# Reading the interface between a nanobody and a bacterial ABM domain protein

The starting design is a 124-residue nanobody set against a bacterial ABM domain-containing protein, mainly through its three binding loops, the CDRs. All structures and binding changes here are computed, with nothing measured in the lab.

Target: MFVHMSIHSPRDAFRDHLRDSMHRFGGALENVDGFIDGGVFEDEKTGQLIGMCRWRSRQDMEENIHVAAEAVQHDDFDRWEYNPPTSFLLEEK

Starting nanobody: QVQLVESGGGLVQAGDSLRVSCAGSGFLFMFLYMGWFRQAPGKEREFVASITLLGDTDYADSVRGRFTISRDNAESMMYLQMNSLKPEDTAVYYCAAVFKKPRSLRTEENYKYWGQGTQVTVSS

Backbone model:
């Protein structure tokens, strides 16, 4: 199993825009081969938004993650968040 | 939206080193397949180096062992470290990117997003 995870710091005025974009990111993968599931989470202490997508393999993610990236490619992330997200590519051990 | 901006070009002497940079912006940078191309006066644009979203690299034979491509996703930056520069390396250097894994990263037609280019001039 392979996981893509991201931690986003939304500007207050654009929290809903960013959350919607993160849902569209995961939603674009709904029928993609090798995608298991995903979710959007909020850290209760910091208010950061956390996206997580689970994949059957690294190769499945590498070949298909572009479907999600393309689905949100016109979103104005620089306007919506304070900084680029901290991102993780994680292999299950 | 993906935007790419090169910087760091200049005039150097043969044997010198130079690093050119490609600035991207935002969350989407980490999902890009990226490359460097160059175009010398009167010549067609040619492949220099490529890097996958997972960090795997490839080089044209003419630069292998002298040039190093790298990326820093946290800073949304791609770099080309050019060592042992030769007059033949004189060109406009372009960064390029695409989201979908192409059949070949050496083929400029497979890239969708392009920077404006930065001039590198190597004098004898």
């Amino acid at each position: 199993m392979f996981v893509h995870m991201s931690i986003h710091s939304p500007r207050d005025a654009f929290r809903d825009h960013l959350r919607d974009s993160m849902h569209r990111f995961g939603g674009a993968l709904e029928n993609v081969d090798g995608f298991i599931d995903g979710g959007v989470f909020e850290d209760e202490k910091t208010g950061q938004l956390i996206g997580m997508c689970r994949w059957r393999s690294r190769q499945d993610m590498e070949e298909n993650i572009h479907v999600a990236a393309e689905a949100v490619q016109h979103d104005d992330f620089d306007r919506w968040e304070y900084n680029p997200p901290t991102s993780f590519l994680l292999e299950e051990k | 939206q993906v935007q790419l901006v090169e910087s760091g070009g200049g005039l150097v002497q043969a044997g010198d080193s130079l690093r050119v940079s490609c600035a991207g912006s935002g969350f989407l940078f980490m999902f890009l397949y990226m490359g460097w191309f160059r175009q010398a006066p009167g010549k067609e644009r040619e492949f220099v180096a490529s890097i996958t979203l997972l960090g795997d690299t490839d080089y044209a034979d003419s630069v292998r062992g002298r040039f190093t491509i790298s990326r820093d996703n946290a800073e949304s930056m791609m770099y080309l470290q050019m060592n042992s520069l030769k007059p033949e390396d004189t060109a406009v250097y372009y960064c390029a990117a695409v989201f979908k894994k192409p059949r070949s990263l050496r083929t400029e037609e497979n890239y969708k997003y392009w920077g404006q280019g930065t001039q590198v001039t190597v004098s004898s």

Numbering is sequential along each chain. The binder's CDR1 lays Phe27, Leu28, Met30 and Phe31 across the target's strands and helices. In CDR2, Leu54 meets target Arg58, Glu62 and Leu89. In CDR3, Phe99 and Lys100 lie along the target helix bearing His66, Ala69 and Glu70.

Each step makes substitutions in the parent, the best design so far.

## Step 1: F31I + K101H

How would F31I + K101H change the interaction with the target?

Result: It is predicted to weaken it greatly, so the parent stays. Binder Phe31 sits among target His4, Phe25, Ile65 and Ala69, while Lys101 only grazes Glu62. The variant cannot be placed reliably, so its contacts are unknown. Branched isoleucine may fill the ring's space poorly.

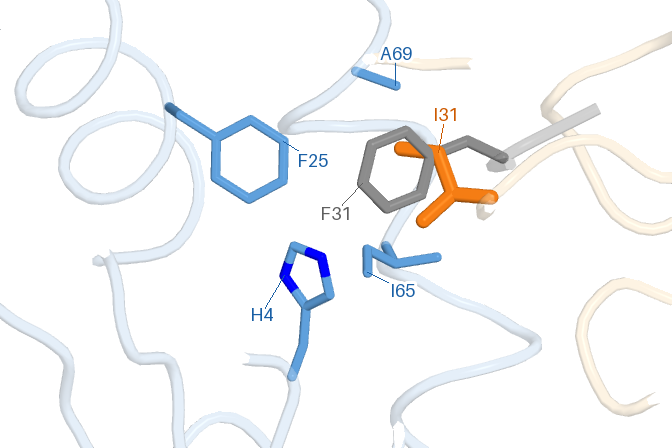
F31I beside target His4, Phe25, Ile65 and Ala69, with the old side chain gray, the new one orange and target residues blue. In every panel, a dashed line is a polar contact in that particular model; the text follows the consensus of the predictions, so the two can differ.

## Step 2: L28Y + F31I

True or false: L28Y + F31I would cost the binder some of its binding.

Result: True; a large loss is predicted, and the parent stands. Binder Leu28 had rested against target Ala69, Val72, Gln73 and Phe77, but again no dependable pose emerges. Suspicion falls on the recurring F31I, though bulky tyrosine may contribute.

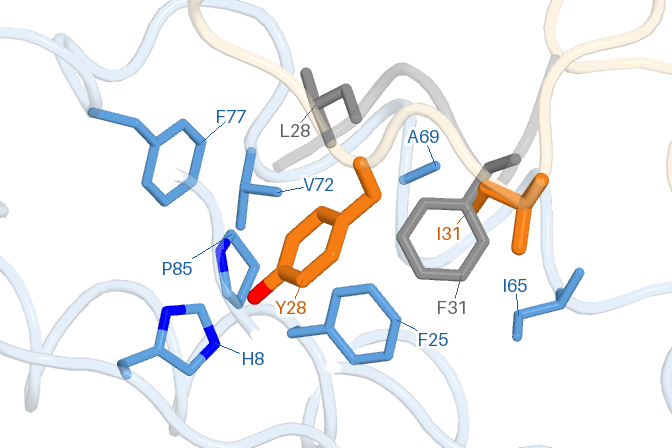
L28Y + F31I near target Phe25, Ile65, Ala69, Val72 and Phe77.

## Step 3: L28H + M30D

How does binding shift, if at all, with L28H + M30D?

Result: Predicted binding hardly shifts, and neither substitution is kept. Binder His28 retains only target Phe77 from leucine's patch. Asp30 trades methionine's contact with target Ser87 and Leu89 for a hydrogen bond to Ser87, which may offset that loss.

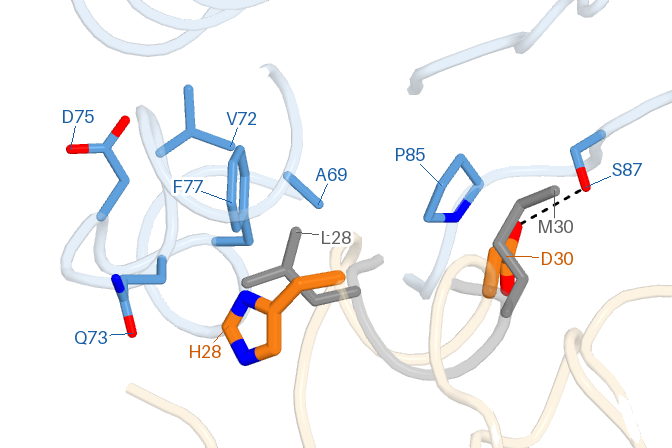
L28H + M30D near target Val72, Gln73, Phe77 and Ser87.

## Step 4: F99V + Y113T

How would F99V + Y113T change the interaction?

Result: It is expected to weaken it, so the parent stays. Binder Val99 touches target His66 instead of Ala69 and Glu70, and Thr113 loses tyrosine's hydrogen bond to Gln73. Binder Leu28 also leaves Val72 and Phe77. The shorter side chains probably cover the helix less well.

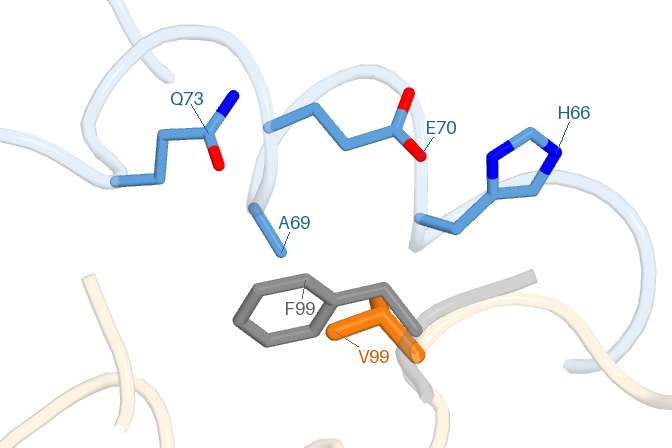
F99V beside target His66, Ala69, Glu70 and Gln73.

## Step 5: M30Q + L54F

True or false: M30Q + L54F would cost the binder some binding.

Result: False; it gains predicted binding and becomes the parent. Binder Gln30 replaces methionine's nonpolar contacts with hydrogen bonds to target His4 and Ser87, natural partners for an amide. Phe54 keeps leucine's neighbors and also reaches target Phe2. Binder Phe99 adds His66, and Lys101 forms a salt bridge with Glu62. Either substitution, or both, could be responsible.

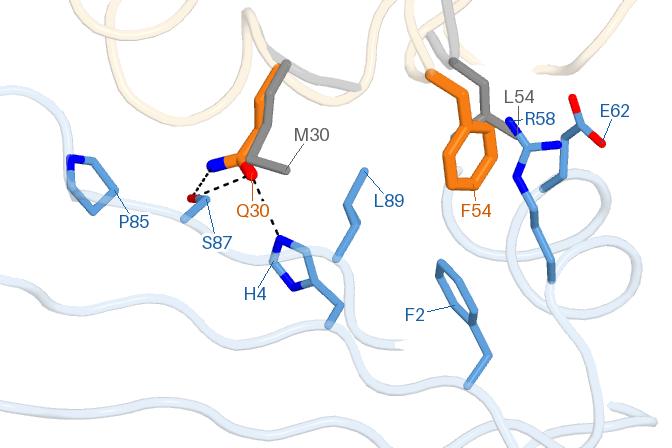
M30Q + L54F near target Phe2, His4, Glu62, Ser87 and Leu89.

## Step 6: L28A + F54H

Does binding move with L28A + F54H?

Result: The prediction moves downward, and the parent is unchanged. Binder Ala28 falls short of target Val72 and Phe77. His54 hydrogen-bonds to Glu62 but gives up Phe2, Arg58 and Leu89, while binder Gln30 loses its bond to His4. The new polar contact apparently cannot repay these losses.

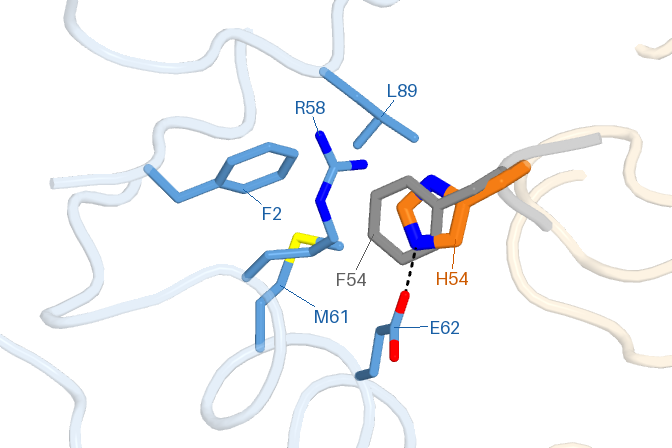
F54H beside target Phe2, Arg58, Glu62 and Leu89.

## Step 7: F54L + Y113I

What would F54L + Y113I do to the interaction?

Result: It likely wouldn't change predicted binding, so the parent stays. Binder Leu54 loses target Phe2 but holds Arg58, Glu62 and Leu89. Ile113 lets go of Gln73, and binder Lys101 loses its salt bridge. None of the lost contacts seems essential.

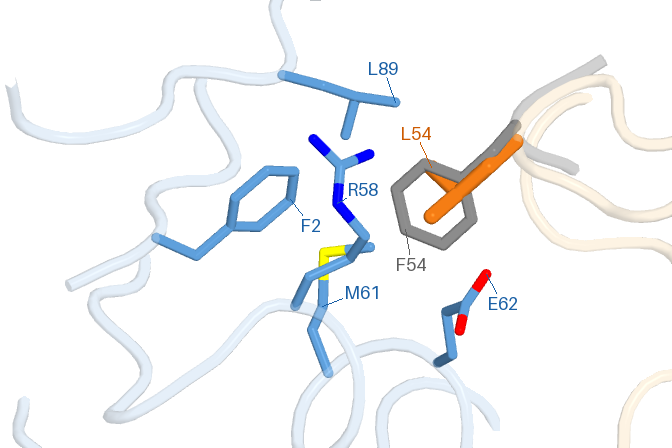
F54L beside target Phe2, Arg58, Glu62 and Leu89.

## Step 8: L53N + F99Y

True or false: L53N + F99Y would cost the binder some binding.

Result: True; predicted binding falls sharply, and the pair is dropped. Binder Asn53, like leucine, only brushes target Ile65, and Tyr99 keeps phenylalanine's contacts with His66, Ala69 and Glu70. The contacts do not explain the loss.

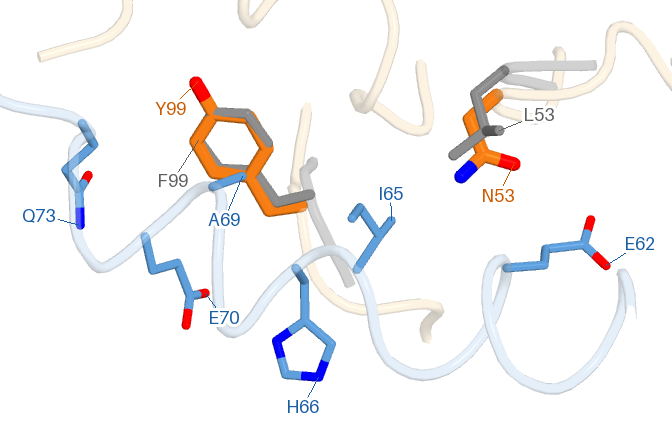
L53N + F99Y near target Glu62, Ile65, His66, Ala69 and Glu70.

## Step 9: L28I + Y113W

Which way, if any, does binding shift with L28I + Y113W?

Result: Predicted binding stays about level, and the parent remains. Binder Ile28 keeps only target Gln73 from leucine's patch, while Trp113 skims Gln73 without tyrosine's hydrogen bond. Binder Phe99 now reaches Gln73 too, perhaps compensating.

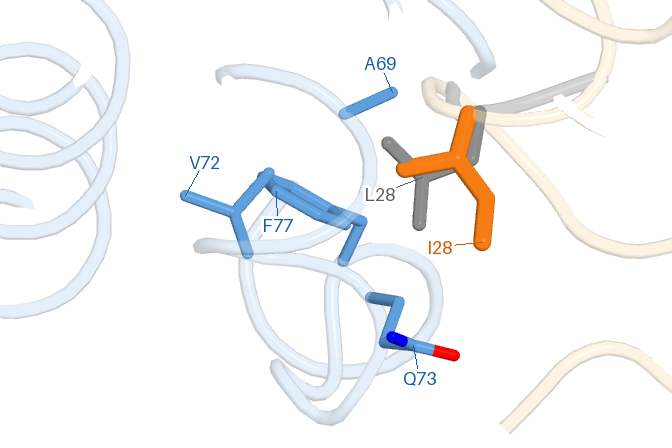
L28I beside target Ala69, Val72, Gln73 and Phe77.

## Step 10: F27Y + L28M

How would F27Y + L28M affect the interaction?

Result: It is predicted to weaken it, so neither is kept. Binder Tyr27 still meets target His8, Phe25, Phe77 and Pro85, and Met28 keeps all of leucine's partners. The contacts reveal no cause, though burying a hydroxyl or restraining flexible methionine could be costly.

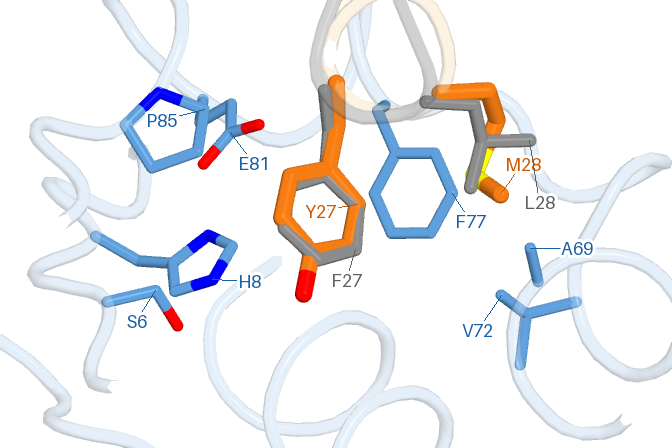
F27Y + L28M near target His8, Val72, Phe77 and Pro85.

## Step 11: G26Y + F54Q

True or false: G26Y + F54Q would give up some binding.

Result: True; modelled binding drops, and the parent stands. Binder Gly26 had little contact, whereas Tyr26 lies against target Val72, Gln73 and Phe77 and hydrogen-bonds to the nearby backbone. The pose shifts, pulling binder Phe27 off Phe25 and Leu28 off Val72 and Gln73. Gln54, like histidine earlier, bonds to Glu62 but abandons Phe2, Arg58 and Leu89. The new contacts seem to displace more useful ones.

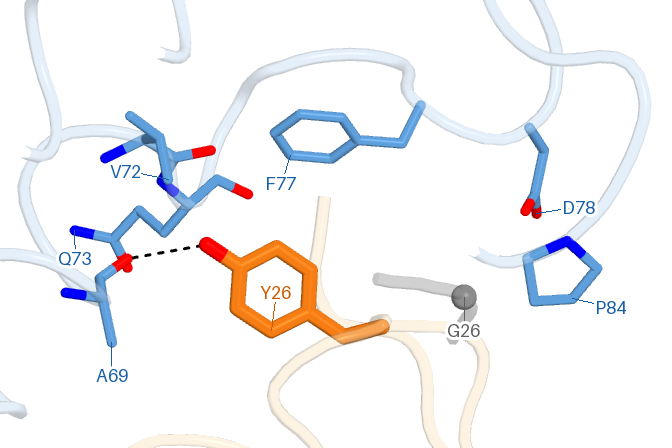
G26Y beside target Ala69, Val72, Gln73 and Phe77.

## Step 12: F31L + F99L

How does binding shift, if at all, with F31L + F99L?

Result: The prediction shifts downward, so the parent stays. Binder Leu31 keeps target His4 and Phe25 but misses Ile65 and Ala69, and Leu99 keeps Ala69 but misses His66 and Glu70. Binder Leu28 also loses Val72 and Phe77. Leucine preserves the hydrophobic character but apparently lacks the rings' reach.

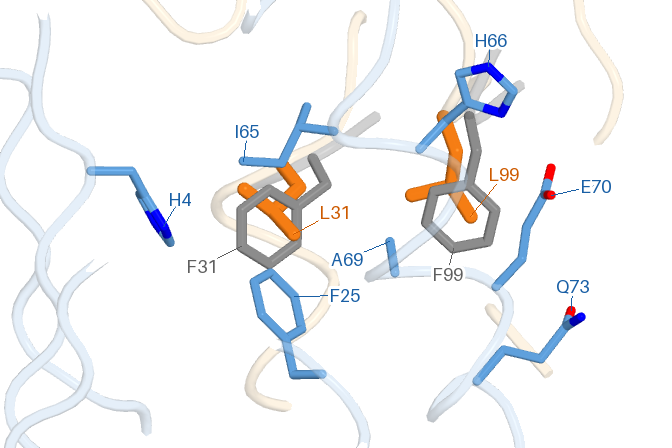
F31L + F99L near target His4, Phe25, Ile65, His66 and Ala69.

## Step 13: F27L + L28M

How would F27L + L28M change the interaction?

Result: It is expected to weaken it severely, and the parent is retained. Binder Leu27 leaves target His8, Phe25 and Pro85, just grazing Phe77. Met28 holds only Val72, and binder Gln30 loses its bond to His4. Since Met28 kept its contacts alongside Tyr27 in step 10, a ring at 27 probably helps seat the loop.

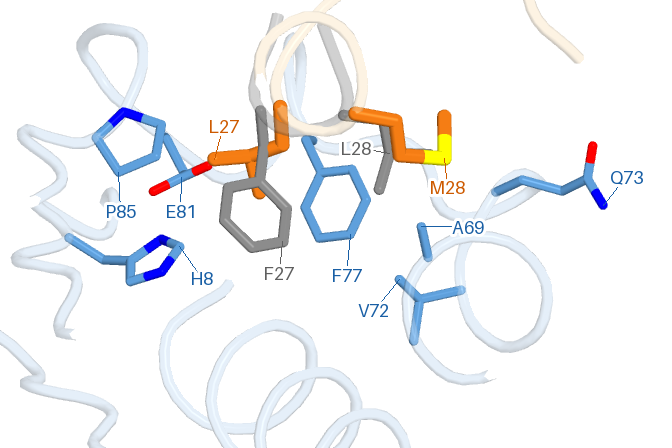
F27L + L28M near target His8, Val72, Phe77 and Pro85.

## Step 14: L28Y + F54Y

True or false: L28Y + F54Y would cost the binder some binding.

Result: True; the predicted loss is large, so the parent stays. Binder Tyr28 loses target Ala69, Val72 and Phe77, keeping Gln73, and Tyr54 exchanges Phe2 for Met61. Ile28 gave up the same contacts in step 9 without evident harm, so tyrosine's bulk or hydroxyl, at either position, is a likelier cause.

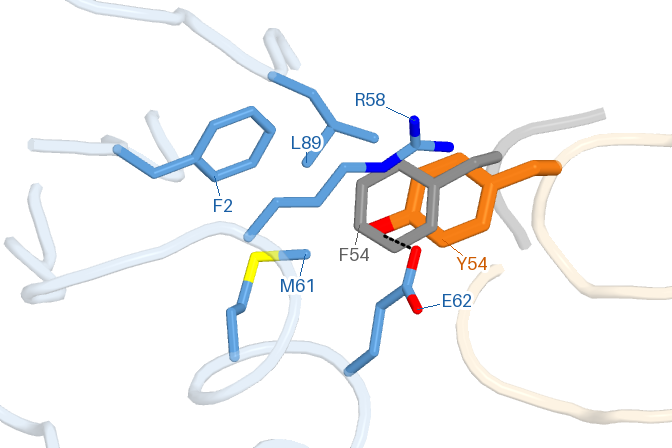
F54Y beside target Phe2, Arg58, Met61, Glu62 and Leu89.

## Step 15: G26P + F31L

Does binding move with G26P + F31L?

Result: Computed binding declines, and both are discarded. Binder Pro26 settles against target Asp78 and Pro84, which glycine only skirted, while Leu31 loses Ala69. Binder Phe27 slips off Phe25, and Leu28 off Val72 and Gln73. A stiffer backbone or the missing ring may unsettle CDR1.

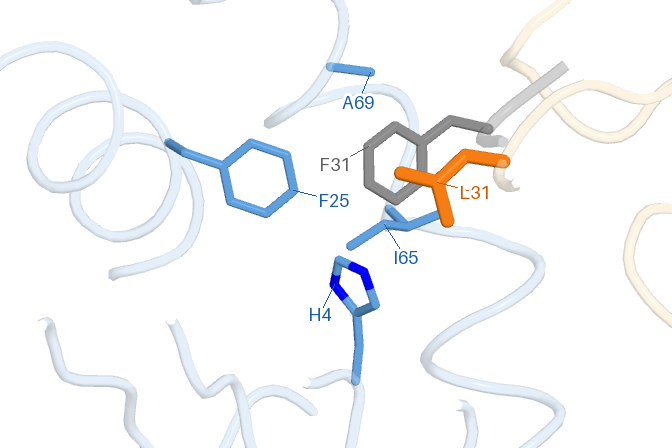
F31L beside target His4, Phe25, Ile65 and Ala69.

## Step 16: F99Y + K100H

What would F99Y + K100H do to the interaction?

Result: It is predicted to weaken it greatly, leaving the parent in place. Binder Tyr99 loses target Glu70, and His100 touches His66 as lysine did. Such small differences explain little. F99Y also accompanied the large loss in step 8, suggesting a poorly tolerated hydroxyl, though it is never tried alone.

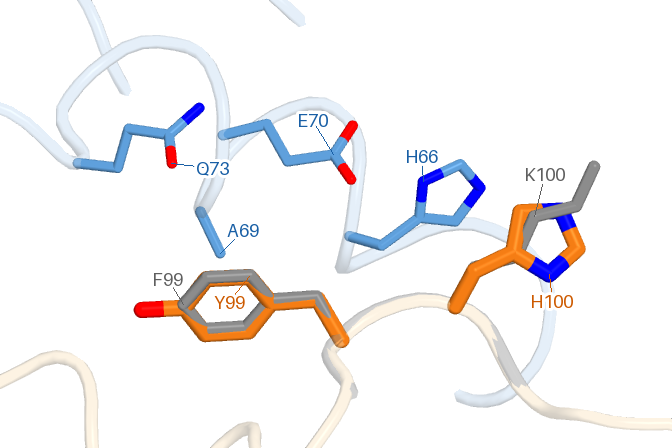
F99Y + K100H beside target His66, Ala69 and Glu70.

## Step 17: Y33F + Y113F

True or false: Y33F + Y113F would cost the binder some binding.

Result: False; it gains greatly in predicted binding and becomes the parent. Binder Phe33 rests against target Glu62 where tyrosine had bonded to its backbone, and Phe113 loses the bond to Gln73. Binder Asp56 also nears Glu62, a like charge. The contacts do not account for the gain; perhaps the removed hydroxyls cost more to strip of water than their bonds returned.

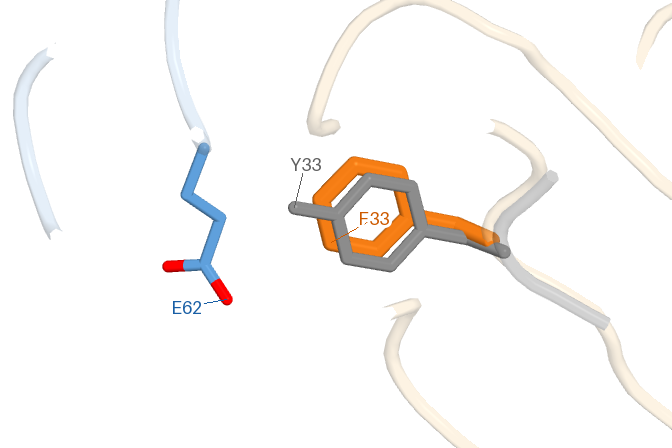
Y33F beside target Glu62.

## Step 18: G26A + F113I

How does binding shift, if at all, with G26A + F113I?

Result: Predicted binding is about the same, so the parent stays. Binder Ala26 adds contact with target Pro84 and a backbone hydrogen bond to Asp78, while Ile113 loses phenylalanine's faint touch on Gln73. The ring at 113 seems dispensable, hinting that Y33F mattered more in step 17, without proving it.

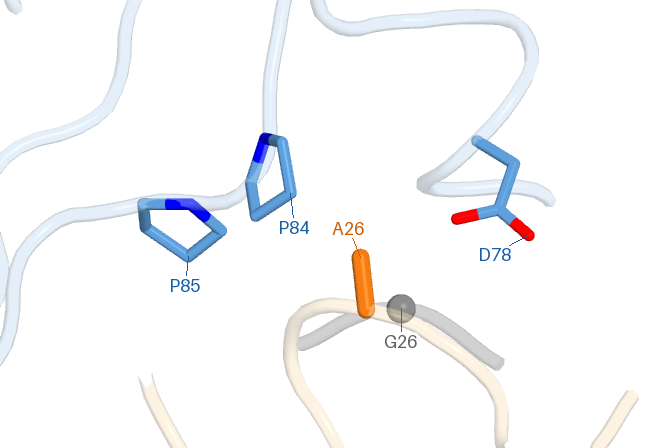
G26A beside target Asp78, Pro84 and Pro85.

## The final design

The best design is that of step 17, carrying M30Q + Y33F + L54F + Y113F. Its interface is modelled with confidence, and its predicted binding is far better than the starting design's.

Final nanobody: QVQLVESGGGLVQAGDSLRVSCAGSGFLFQFLFMGWFRQAPGKEREFVASITLFGDTDYADSVRGRFTISRDNAESMMYLQMNSLKPEDTAVYYCAAVFKKPRSLRTEENYKFWGQGTQVTVSS

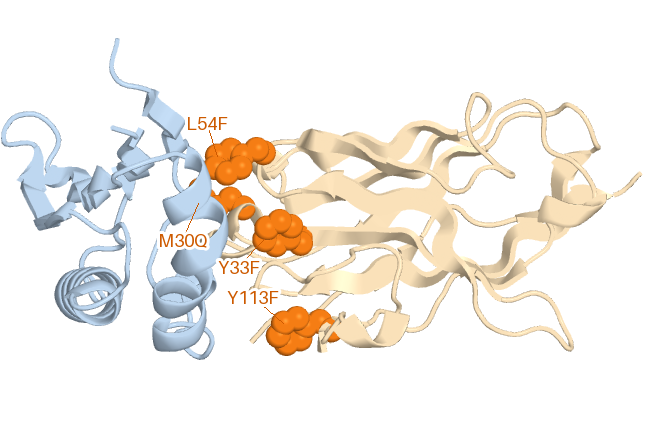
The final complex, with the target pale blue, the binder pale orange and side chains that differ from the start as orange spheres.

## What this target wants

Because substitutions came in pairs, individual preferences are inferences. The predictions favor phenylalanine at binder position 27, against target His8, Phe25, Phe77 and Pro85; at 31, against His4, Phe25, Ile65 and Ala69; and at 99, along His66, Ala69 and Glu70.

Around this core, they favor glutamine at binder position 30 for bonding to target His4 and Ser87, phenylalanine at 33 beside Glu62, and phenylalanine or leucine at 54 near Arg58 and Leu89. Leucine suits position 28, with isoleucine and histidine apparently tolerated. Position 26 seems to prefer glycine or alanine, while 113 accepts varied hydrophobic side chains.

The predictions disfavor replacing the core rings with smaller aliphatic side chains, placing tyrosine at 27, 28 or 99, and trading nonpolar contact at 54 for a hydrogen bond to target Glu62. On this surface, well-fitted hydrophobic side chains appear to count for more than added hydrogen bonds.